The target is the type I-MYXAN CRISPR-associated protein Cas6/Cmx6 from an unclassified Nostoc.

Target sequence: MDLIFNLIGETVPLDHGHELFSAIAHFEPELHKLNTVGIHTIVGIPKEGVIQLTKNSRLRIRLPVDQVRLVYPLAGKSLKIGKHTIRLGIPEIYLLEPAERLRSRIVIIQGYQEPGC

Starting nanobody, numbered sequentially along the chain: QVQLQESGGGLVQAGGSLRLSCAASGSSISNALAGWYRQAPGKQREFVAISYRERSEYAGSVKGRFTISRDNAKNTVYLQMNSLEPEDTAVYYCNVFASAREYWGQGTQVTVSA

The two are predicted to dock like this:
Amino acid sequence: MDLIFNLIGETVPLDHGHELFSAIAHFEPELHKLNTVGIHTIVGIPKEGVIQLTKNSRLRIRLPVDQVRLVYPLAGKSLKIGKHTIRLGIPEIYLLEPAERLRSRIVIIQGYQEPGC
Amino acid sequence: QVQLQESGGGLVQAGGSLRLSCAASGSSISNALAGWYRQAPGKQREFVAISYRERSEYAGSVKGRFTISRDNAKNTVYLQMNSLEPEDTAVYYCNVFASAREYWGQGTQVTVSA
């Protein structure tokens, strides 16, 4: 399944993958032990060492449906990503069909995931 | 605020069927992520089924035997349990994620005798 959070904030670091994972794992330490959860990097407008968030910038997290209770509580939380802070909204929810899961696996291969946090 | 009340549990023989109901009050759950979990004695609470809009997913151990469904007019979620086995014996909990919150019912006991 995918949980897709709206973002409230202005910027994140240009290279934020590791710090984003660490900020999320602060709220749910079990994520350091799992290889089933994919956290996508945030897309926005690159400017002078930062990514400027747009109204279309989202945090997408892909997970098995039996792990939704680990990730859904991020709703309404503030993430400190280096010197930047973003707040997560209420997520949009997508239960994937088998064919959608195959296409989304190609996207996950491009996503950031670091087991050592 | 959402309040959840389960019903329909009981004692059934192996191979039998039960239908669990989860009546919600306080807010509509038609656009919520709703599901069922269960807890057997001495075990952790485990995922059974989840529903969002027109889609559902199941734990592998219940797939093909259990069906989650909704009646939005009654603000109610159902779990149809067929071909019950002794291993299905547990307290069954309704669960809803809505408005950045998680809600639980009090649970209903299901006991499957050999």

All structures and outcomes described here are computed predictions, plausible but unverified by measurement.

Problem: In the starting binder, our first baseline, Ile50 rests on target Val65, Tyr52 lies against target Ile93 and Leu95, and Ser51 makes no consistent contact. Would I50H+S51N+Y52W disrupt binding?

Solution: Yes, predicted binding is severely disrupted. The binder can no longer be placed reliably, so there are no contacts to show which substitution is responsible.

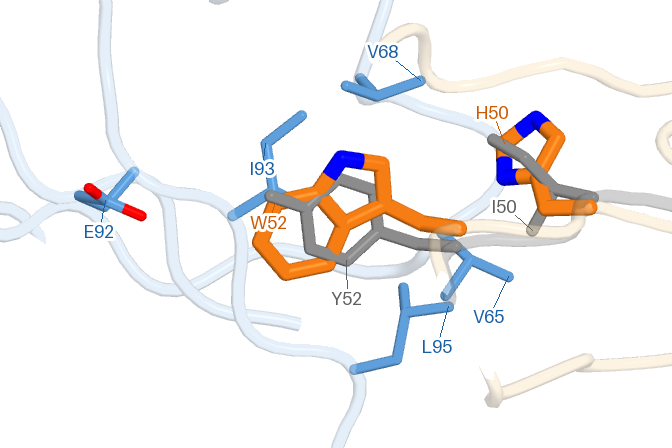
Y52W and I50H near target Val65, Ile93 and Leu95, with old side chains gray, new ones orange and target residues blue. Dashes in these pictures mark polar contacts in a single prediction; a bond that most other predictions lack is treated as absent in the text.

Problem: Binder Tyr52 covers target Ile93 and Leu95. In CDR3, Phe97 meets target Val68, Arg69 and Tyr72, while Ala100 touches target Ala75 and makes a backbone hydrogen bond to Tyr72. Give a verdict on Y52L+F97Y+A100M: tighter, looser or the same?

Solution: About the same, as modelled, so the baseline stays. Leu52 keeps its predecessor's partners, and Tyr97 loses target Arg69. Met100 gives up the hydrogen bond but extends to target Gly76, Gly89 and Ile90, so gains and losses may cancel.

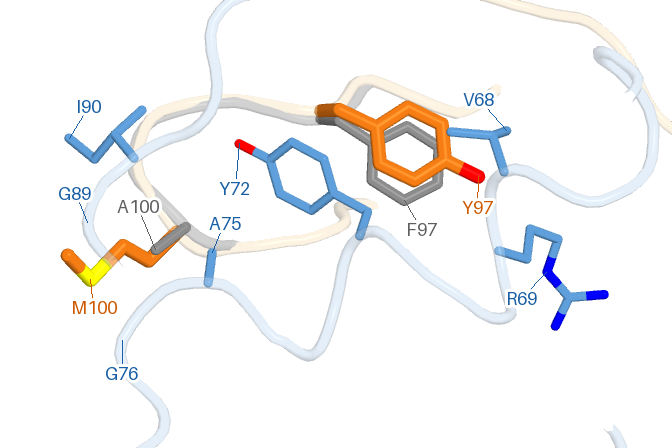
A100M and F97Y beside target Val68, Tyr72, Ala75 and Ile90.

Problem: Would F97L+A100G, which shrinks the binder residues facing target Val68, Arg69, Tyr72 and Ala75, compromise the hold?

Solution: Unlikely; the hold is predicted to tighten, and this becomes the baseline. Leu97 retains target Val68 and Tyr72, and Gly100 keeps the backbone bond. Elsewhere, binder Arg55 gains a hydrogen bond to the backbone of target Leu96. Smaller residues may let CDR3 settle more comfortably against the helix, though neither substitution can be credited alone.

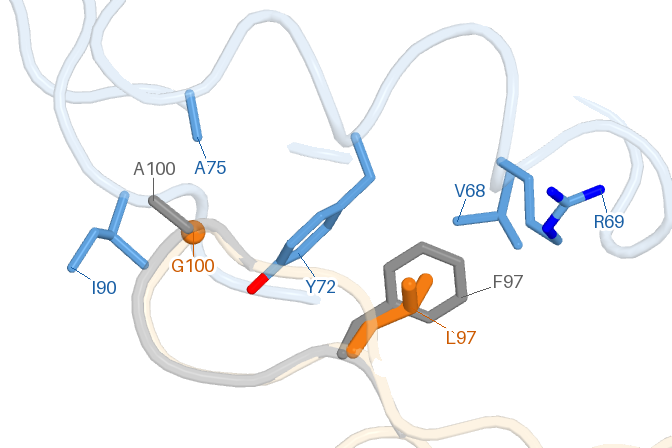
F97L and A100G beside target Val68, Arg69, Tyr72 and Ala75.

Problem: Binder Arg55 hydrogen-bonds to the target backbone at Leu95 and Leu96 and forms a salt bridge with Glu97. Binder Ala98 and Arg101 only graze target Tyr72. Does R55K+A98L+R101G weaken binding?

Solution: Yes, predicted binding falls sharply. Lys55 keeps the salt bridge but loses the bond to target Leu96, while Leu98 and Gly101 remain peripheral. The contacts explain little of so large a drop; glycine at 101 may make CDR3 too flexible.

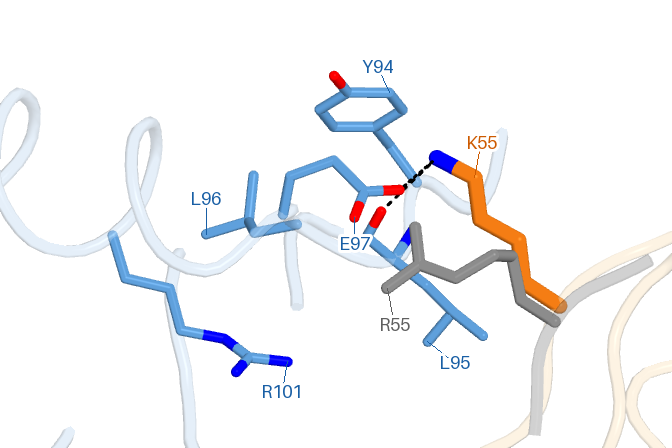
R55K near target Leu95, Leu96 and Glu97.

Problem: Binder Arg55 engages target Leu95, Leu96 and Glu97, and binder Leu97 sits on target Val68 and Tyr72. True or false: R55T+L97F changes binding very little.

Solution: False; computed binding deteriorates greatly. Phe97 regains target Arg69, but Thr55 merely leans on target Leu95. Short, uncharged threonine makes neither the backbone bonds nor the salt bridge, a likely cost.

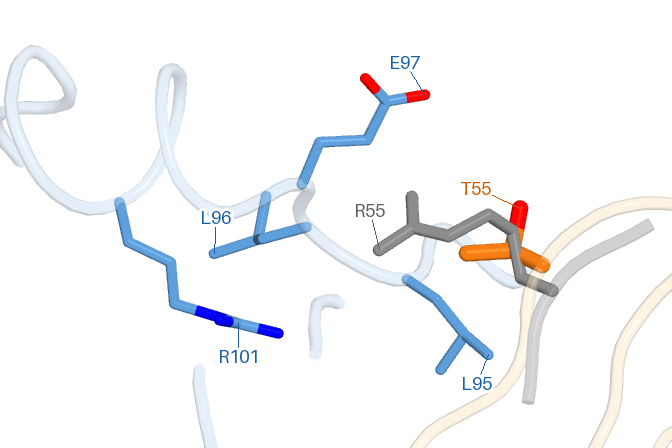
R55T near target Leu95, Leu96 and Glu97.

Problem: Binder Glu57 touches target Val65 and pairs with target Arg101. Binder Asn95 brushes target Arg69, and Gly100 bonds to target Tyr72. A basic question: what does E57D+N95Q+G100L do to affinity?

Solution: It greatly reduces predicted affinity. The shorter Asp57 loses its salt bridge, and Gln95 adds no firm contact. Leu100 trades the backbone bond for contact with target Ala75, Gly76 and Ile90, while binder Glu102 parts from target Arg69. The added packing apparently cannot repay the polar losses.

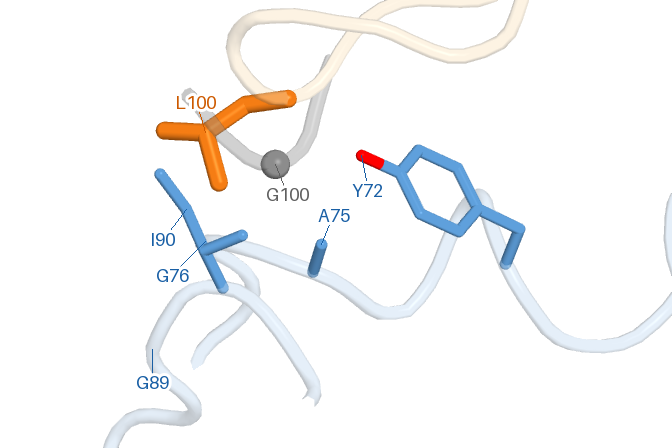
G100L beside target Tyr72, Ala75, Gly76 and Ile90.

Problem: Binder Arg55 and Glu57 pair with target Glu97 and Arg101 respectively, and binder Ala98 skims target Tyr72. Would R55K+E57R+A98L disrupt binding?

Solution: No, it enhances predicted binding, and all three substitutions join the baseline. Lys55 holds target Leu95 and Glu97, and Leu98 stays marginal. Arg57 lies across target Val65 and Leu95, bonds to the Leu96 backbone and also pairs with Glu97. These contacts may offset its closeness to the positive target Arg101.

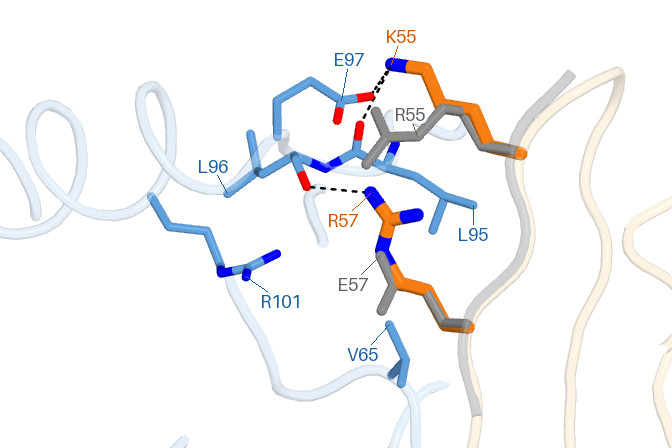
E57R and R55K near target Val65, Leu95, Leu96, Glu97 and Arg101.

Problem: Binder Ala32 has no steady partner, while Arg57 spans target Val65, Leu95, Leu96 and Glu97. What is the verdict on A32G+R57E: tighter, looser or the same?

Solution: Much the same in the prediction, so the baseline keeps Ala32 and Arg57. Gly32 finds no partner either, while Glu57 touches target Val65 and restores the bridge to target Arg101. Either charge seems to work here, probably because the target offers a partner for each. Arg57 alone is therefore unlikely to explain the previous gain.

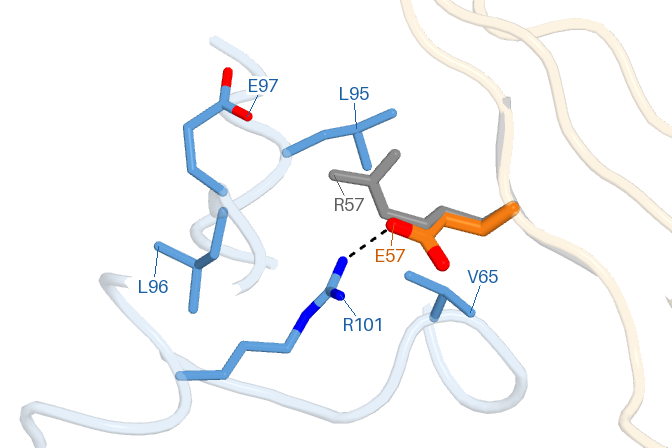
R57E near target Val65, Glu97 and Arg101.

Problem: Binder Tyr52 rests on target Ile93 and Leu95, and binder Leu97 on target Val68 and Tyr72. Would Y52P+L97A compromise the hold?

Solution: Yes, the modelled hold suffers badly. Pro52 retains only target Ile93, and Ala97 meets target Tyr72 and Pro73. The binder shifts, breaking the Lys55 backbone bond and the Arg57 salt bridge. The larger side chains probably help seat it so that those links can form.

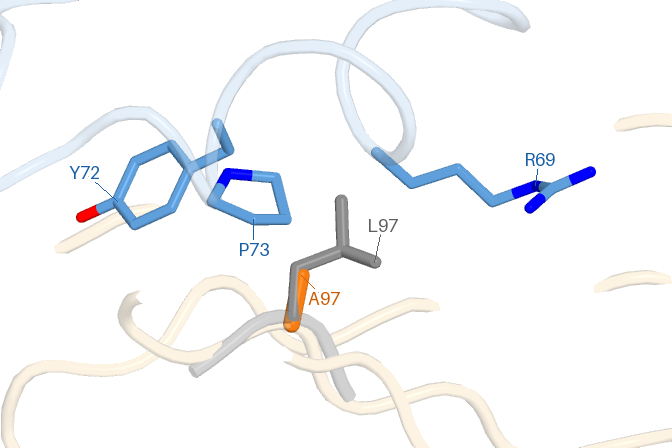
L97A near target Arg69, Tyr72 and Pro73, with the old binder overlaid on the new pose.

Problem: Take the same binder pair, Tyr52 on target Ile93 and Leu95, and Leu97 on target Val68 and Tyr72. Does Y52R+L97F weaken binding?

Solution: Yes, it is predicted to. Arg52 bonds to the backbone of target Ile93, and Phe97 adds target Arg69, but both Arg52 and Arg57 now miss target Leu95. Uncovering that hydrophobic side chain may cost more than the new contacts return.

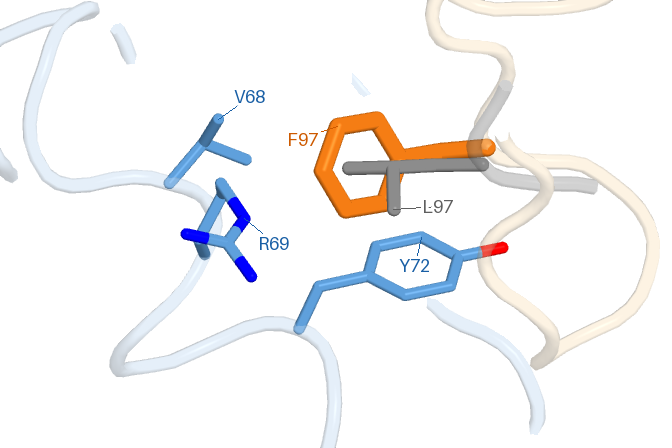
L97F beside target Val68, Arg69 and Tyr72.

Problem: Binder Tyr52 covers target Ile93 and Leu95, Lys55 holds target Leu95 and Glu97, and Gly100 bonds to target Tyr72. True or false: Y52I+K55A+G100A changes binding very little.

Solution: False; predicted binding deteriorates steeply. Ile52 and Ala100 preserve the old contacts, but Ala55 forfeits its hydrogen bond and salt bridge, and binder Arg57 loses its bond to target Leu96. Removing the lysine is the likeliest cause.

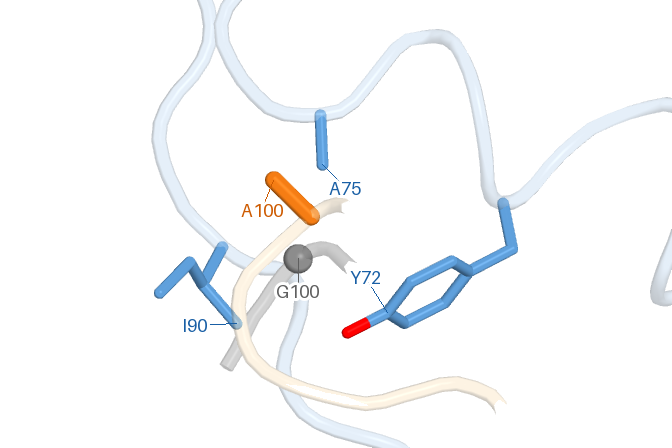
G100A beside target Tyr72, Ala75 and Ile90.

Problem: Binder Leu33, in CDR1, touches target Ile93, and Leu97 touches target Val68 and Tyr72. What does L33F+L97Y do to affinity?

Solution: It lowers expected affinity a great deal. Phe33 adds target Met1 and Val68, and Tyr97 adds target Arg69. However, binder Ile50, Arg57 and Glu102 lose their packing against target Val65, Leu95 and Arg69 respectively, suggesting that the rings crowd the interface.

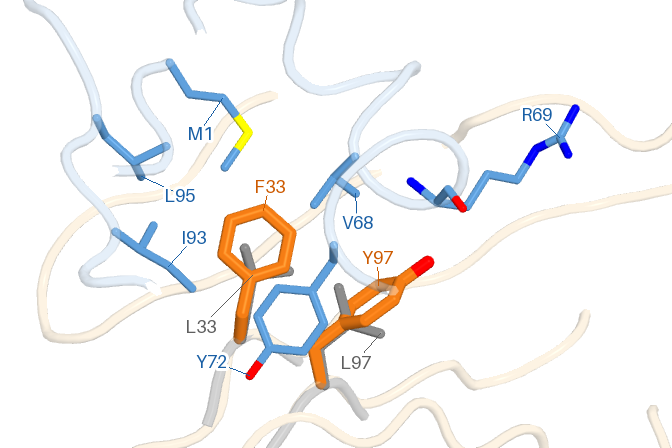
L33F and L97Y near target Met1, Val68, Arg69, Tyr72 and Ile93.

Problem: Binder Ser99 makes a backbone hydrogen bond to target Tyr72, which binder Arg101 scarcely reaches. Would S99G+R101L disrupt binding?

Solution: No, predicted binding looks undisturbed, and the baseline stands. Gly99 keeps the bond, which needs no side chain, and Leu101 stays at the fringe. The binder's charge at 101 seems dispensable, which fits flexibility as the earlier trouble with glycine there.

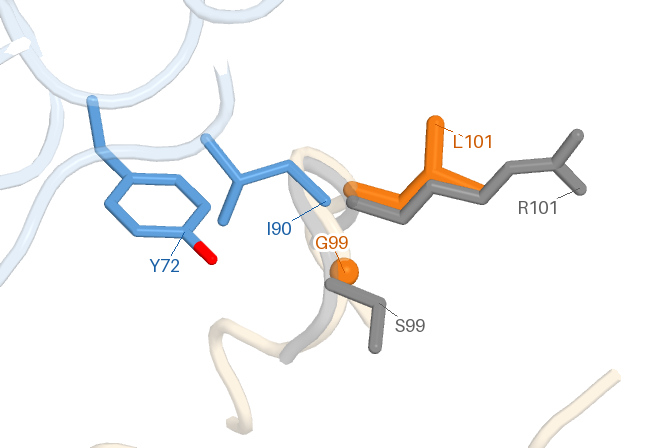
S99G and R101L near target Tyr72 and Ile90.

Problem: Binder Leu98 lightly brushes target Tyr72, and Ser99 bonds to it. Give a verdict on L98P+S99G: tighter, looser or the same?

Solution: Far looser, as computed. Pro98 remains peripheral, but the backbone bond to target Tyr72 passes from binder position 99 to Leu97. Since S99G is tolerated in the previous trial, proline probably distorts the loop.

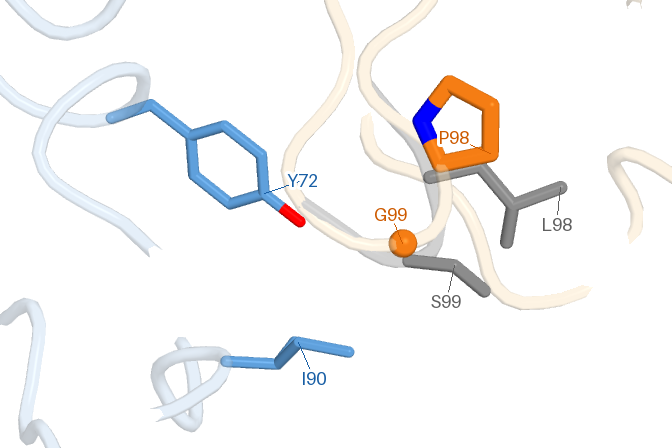
S99G and L98P near target Tyr72 and Ile90.

Problem: Binder Lys55 engages target Leu95 and Glu97, while binder Arg101 grazes target Tyr72. Would K55L+R101S compromise the hold?

Solution: Yes, the hold is expected to weaken. Ser101 stays marginal. Leu55 still lies against target Leu95 but makes no hydrogen bond, and target Glu97 loses its bridges to binder positions 55 and 57. Hydrophobic contact seems an incomplete replacement for lysine's charged tip.

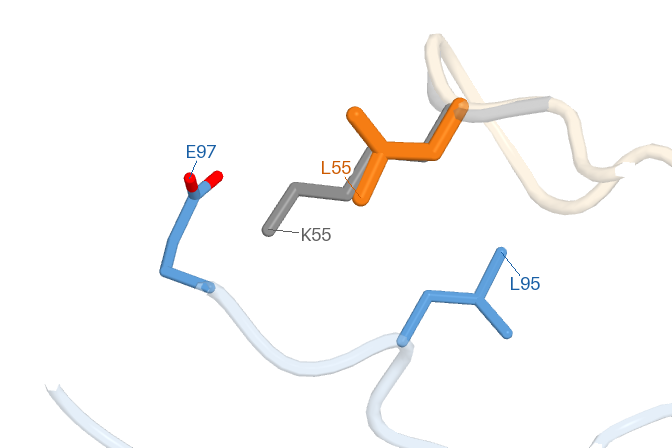
K55L beside target Leu95 and Glu97.

Problem: Binder Tyr52 meets target Ile93 and Leu95, Arg57 spans target Val65 and Leu95 through Glu97, and Gly100 bonds to target Tyr72. Does Y52I+R57M+G100Y weaken binding?

Solution: Yes, by a large predicted margin. Ile52 swaps target Leu95 for Met1, and Met57 keeps only target Val65. Tyr100 reaches target Ala75, Gly76 and Ile90 but loses its hydrogen bond, as does binder Lys55. The missing polar links probably contribute.

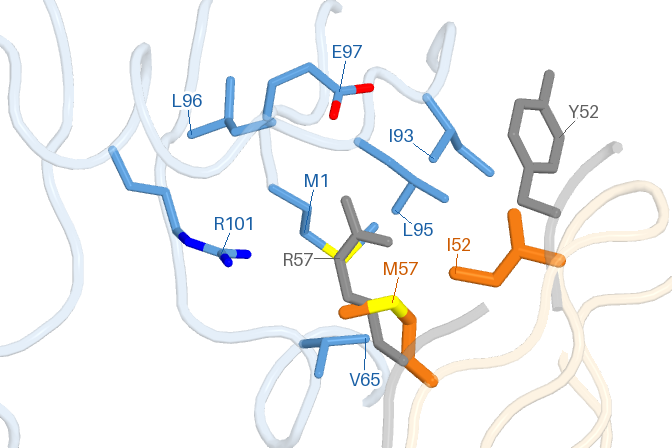
R57M and Y52I near target Met1, Val65, Ile93, Leu95 and Glu97.

Problem: Binder Leu97 sits on target Val68 and Tyr72, Leu98 skims that tyrosine, and Glu102 pairs with target Arg69. True or false: L97Y+L98V+E102W changes binding very little.

Solution: False; predicted binding deteriorates drastically, with no trustworthy bound structure to inspect. Tryptophan cannot form the salt bridge and the rings add bulk, but the cause remains uncertain.

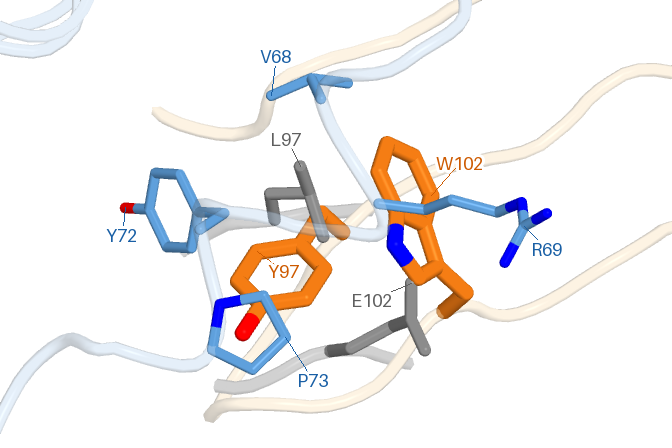
L97Y and E102W near target Val68, Arg69 and Tyr72.

The best design overall carries R55K+E57R+F97L+A98L+A100G, from the third and seventh trials. It is predicted to bind far better than the starting nanobody, with a confidently modelled interface.

Final sequence: QVQLQESGGGLVQAGGSLRLSCAASGSSISNALAGWYRQAPGKQREFVAISYREKSRYAGSVKGRFTISRDNAKNTVYLQMNSLEPEDTAVYYCNVLLSGREYWGQGTQVTVSA

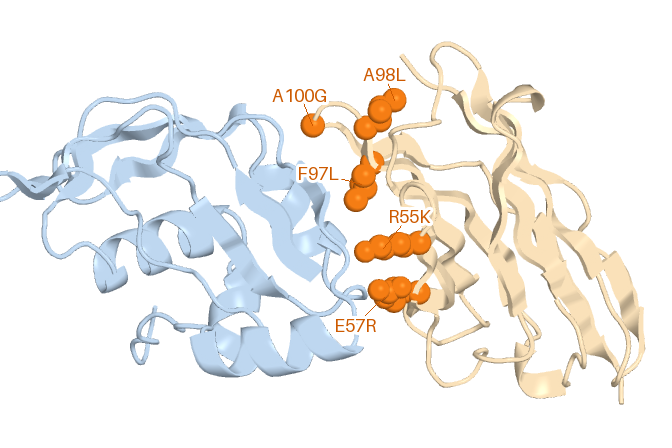
The whole final complex, with the target pale blue, the binder pale orange and side chains that differ from the start as orange spheres.

The predictions favor a binder that covers the target's hydrophobic patches without crowding them. Binder Leu33 and Tyr52 meet target Ile93, with Tyr52 also covering target Leu95, while binder Phe47 and Ile50 rest on target Val65. Against target Val68 and Tyr72, a medium-sized leucine at binder position 97 appears preferable to alanine or an aromatic ring. Nearby, binder Ser99 and Gly100 supply backbone bonds to Tyr72.

They also favor long, charged side chains around those patches. Binder position 55 suits lysine or arginine, which reach both the target Leu95 backbone and Glu97. Position 57 accepts arginine or glutamate, each finding an opposite charge. Binder Glu102 pairs with target Arg69, supported by the framework's Tyr37 and Trp104.

Because the substitutions come in groups, the warnings are inferences. In the binder, the predictions discourage an uncharged residue at 55, proline at 52 or 98, glycine at 101, and rings at both 33 and 97. Extra bulk appears to bring no benefit when it displaces a backbone hydrogen bond or a salt bridge.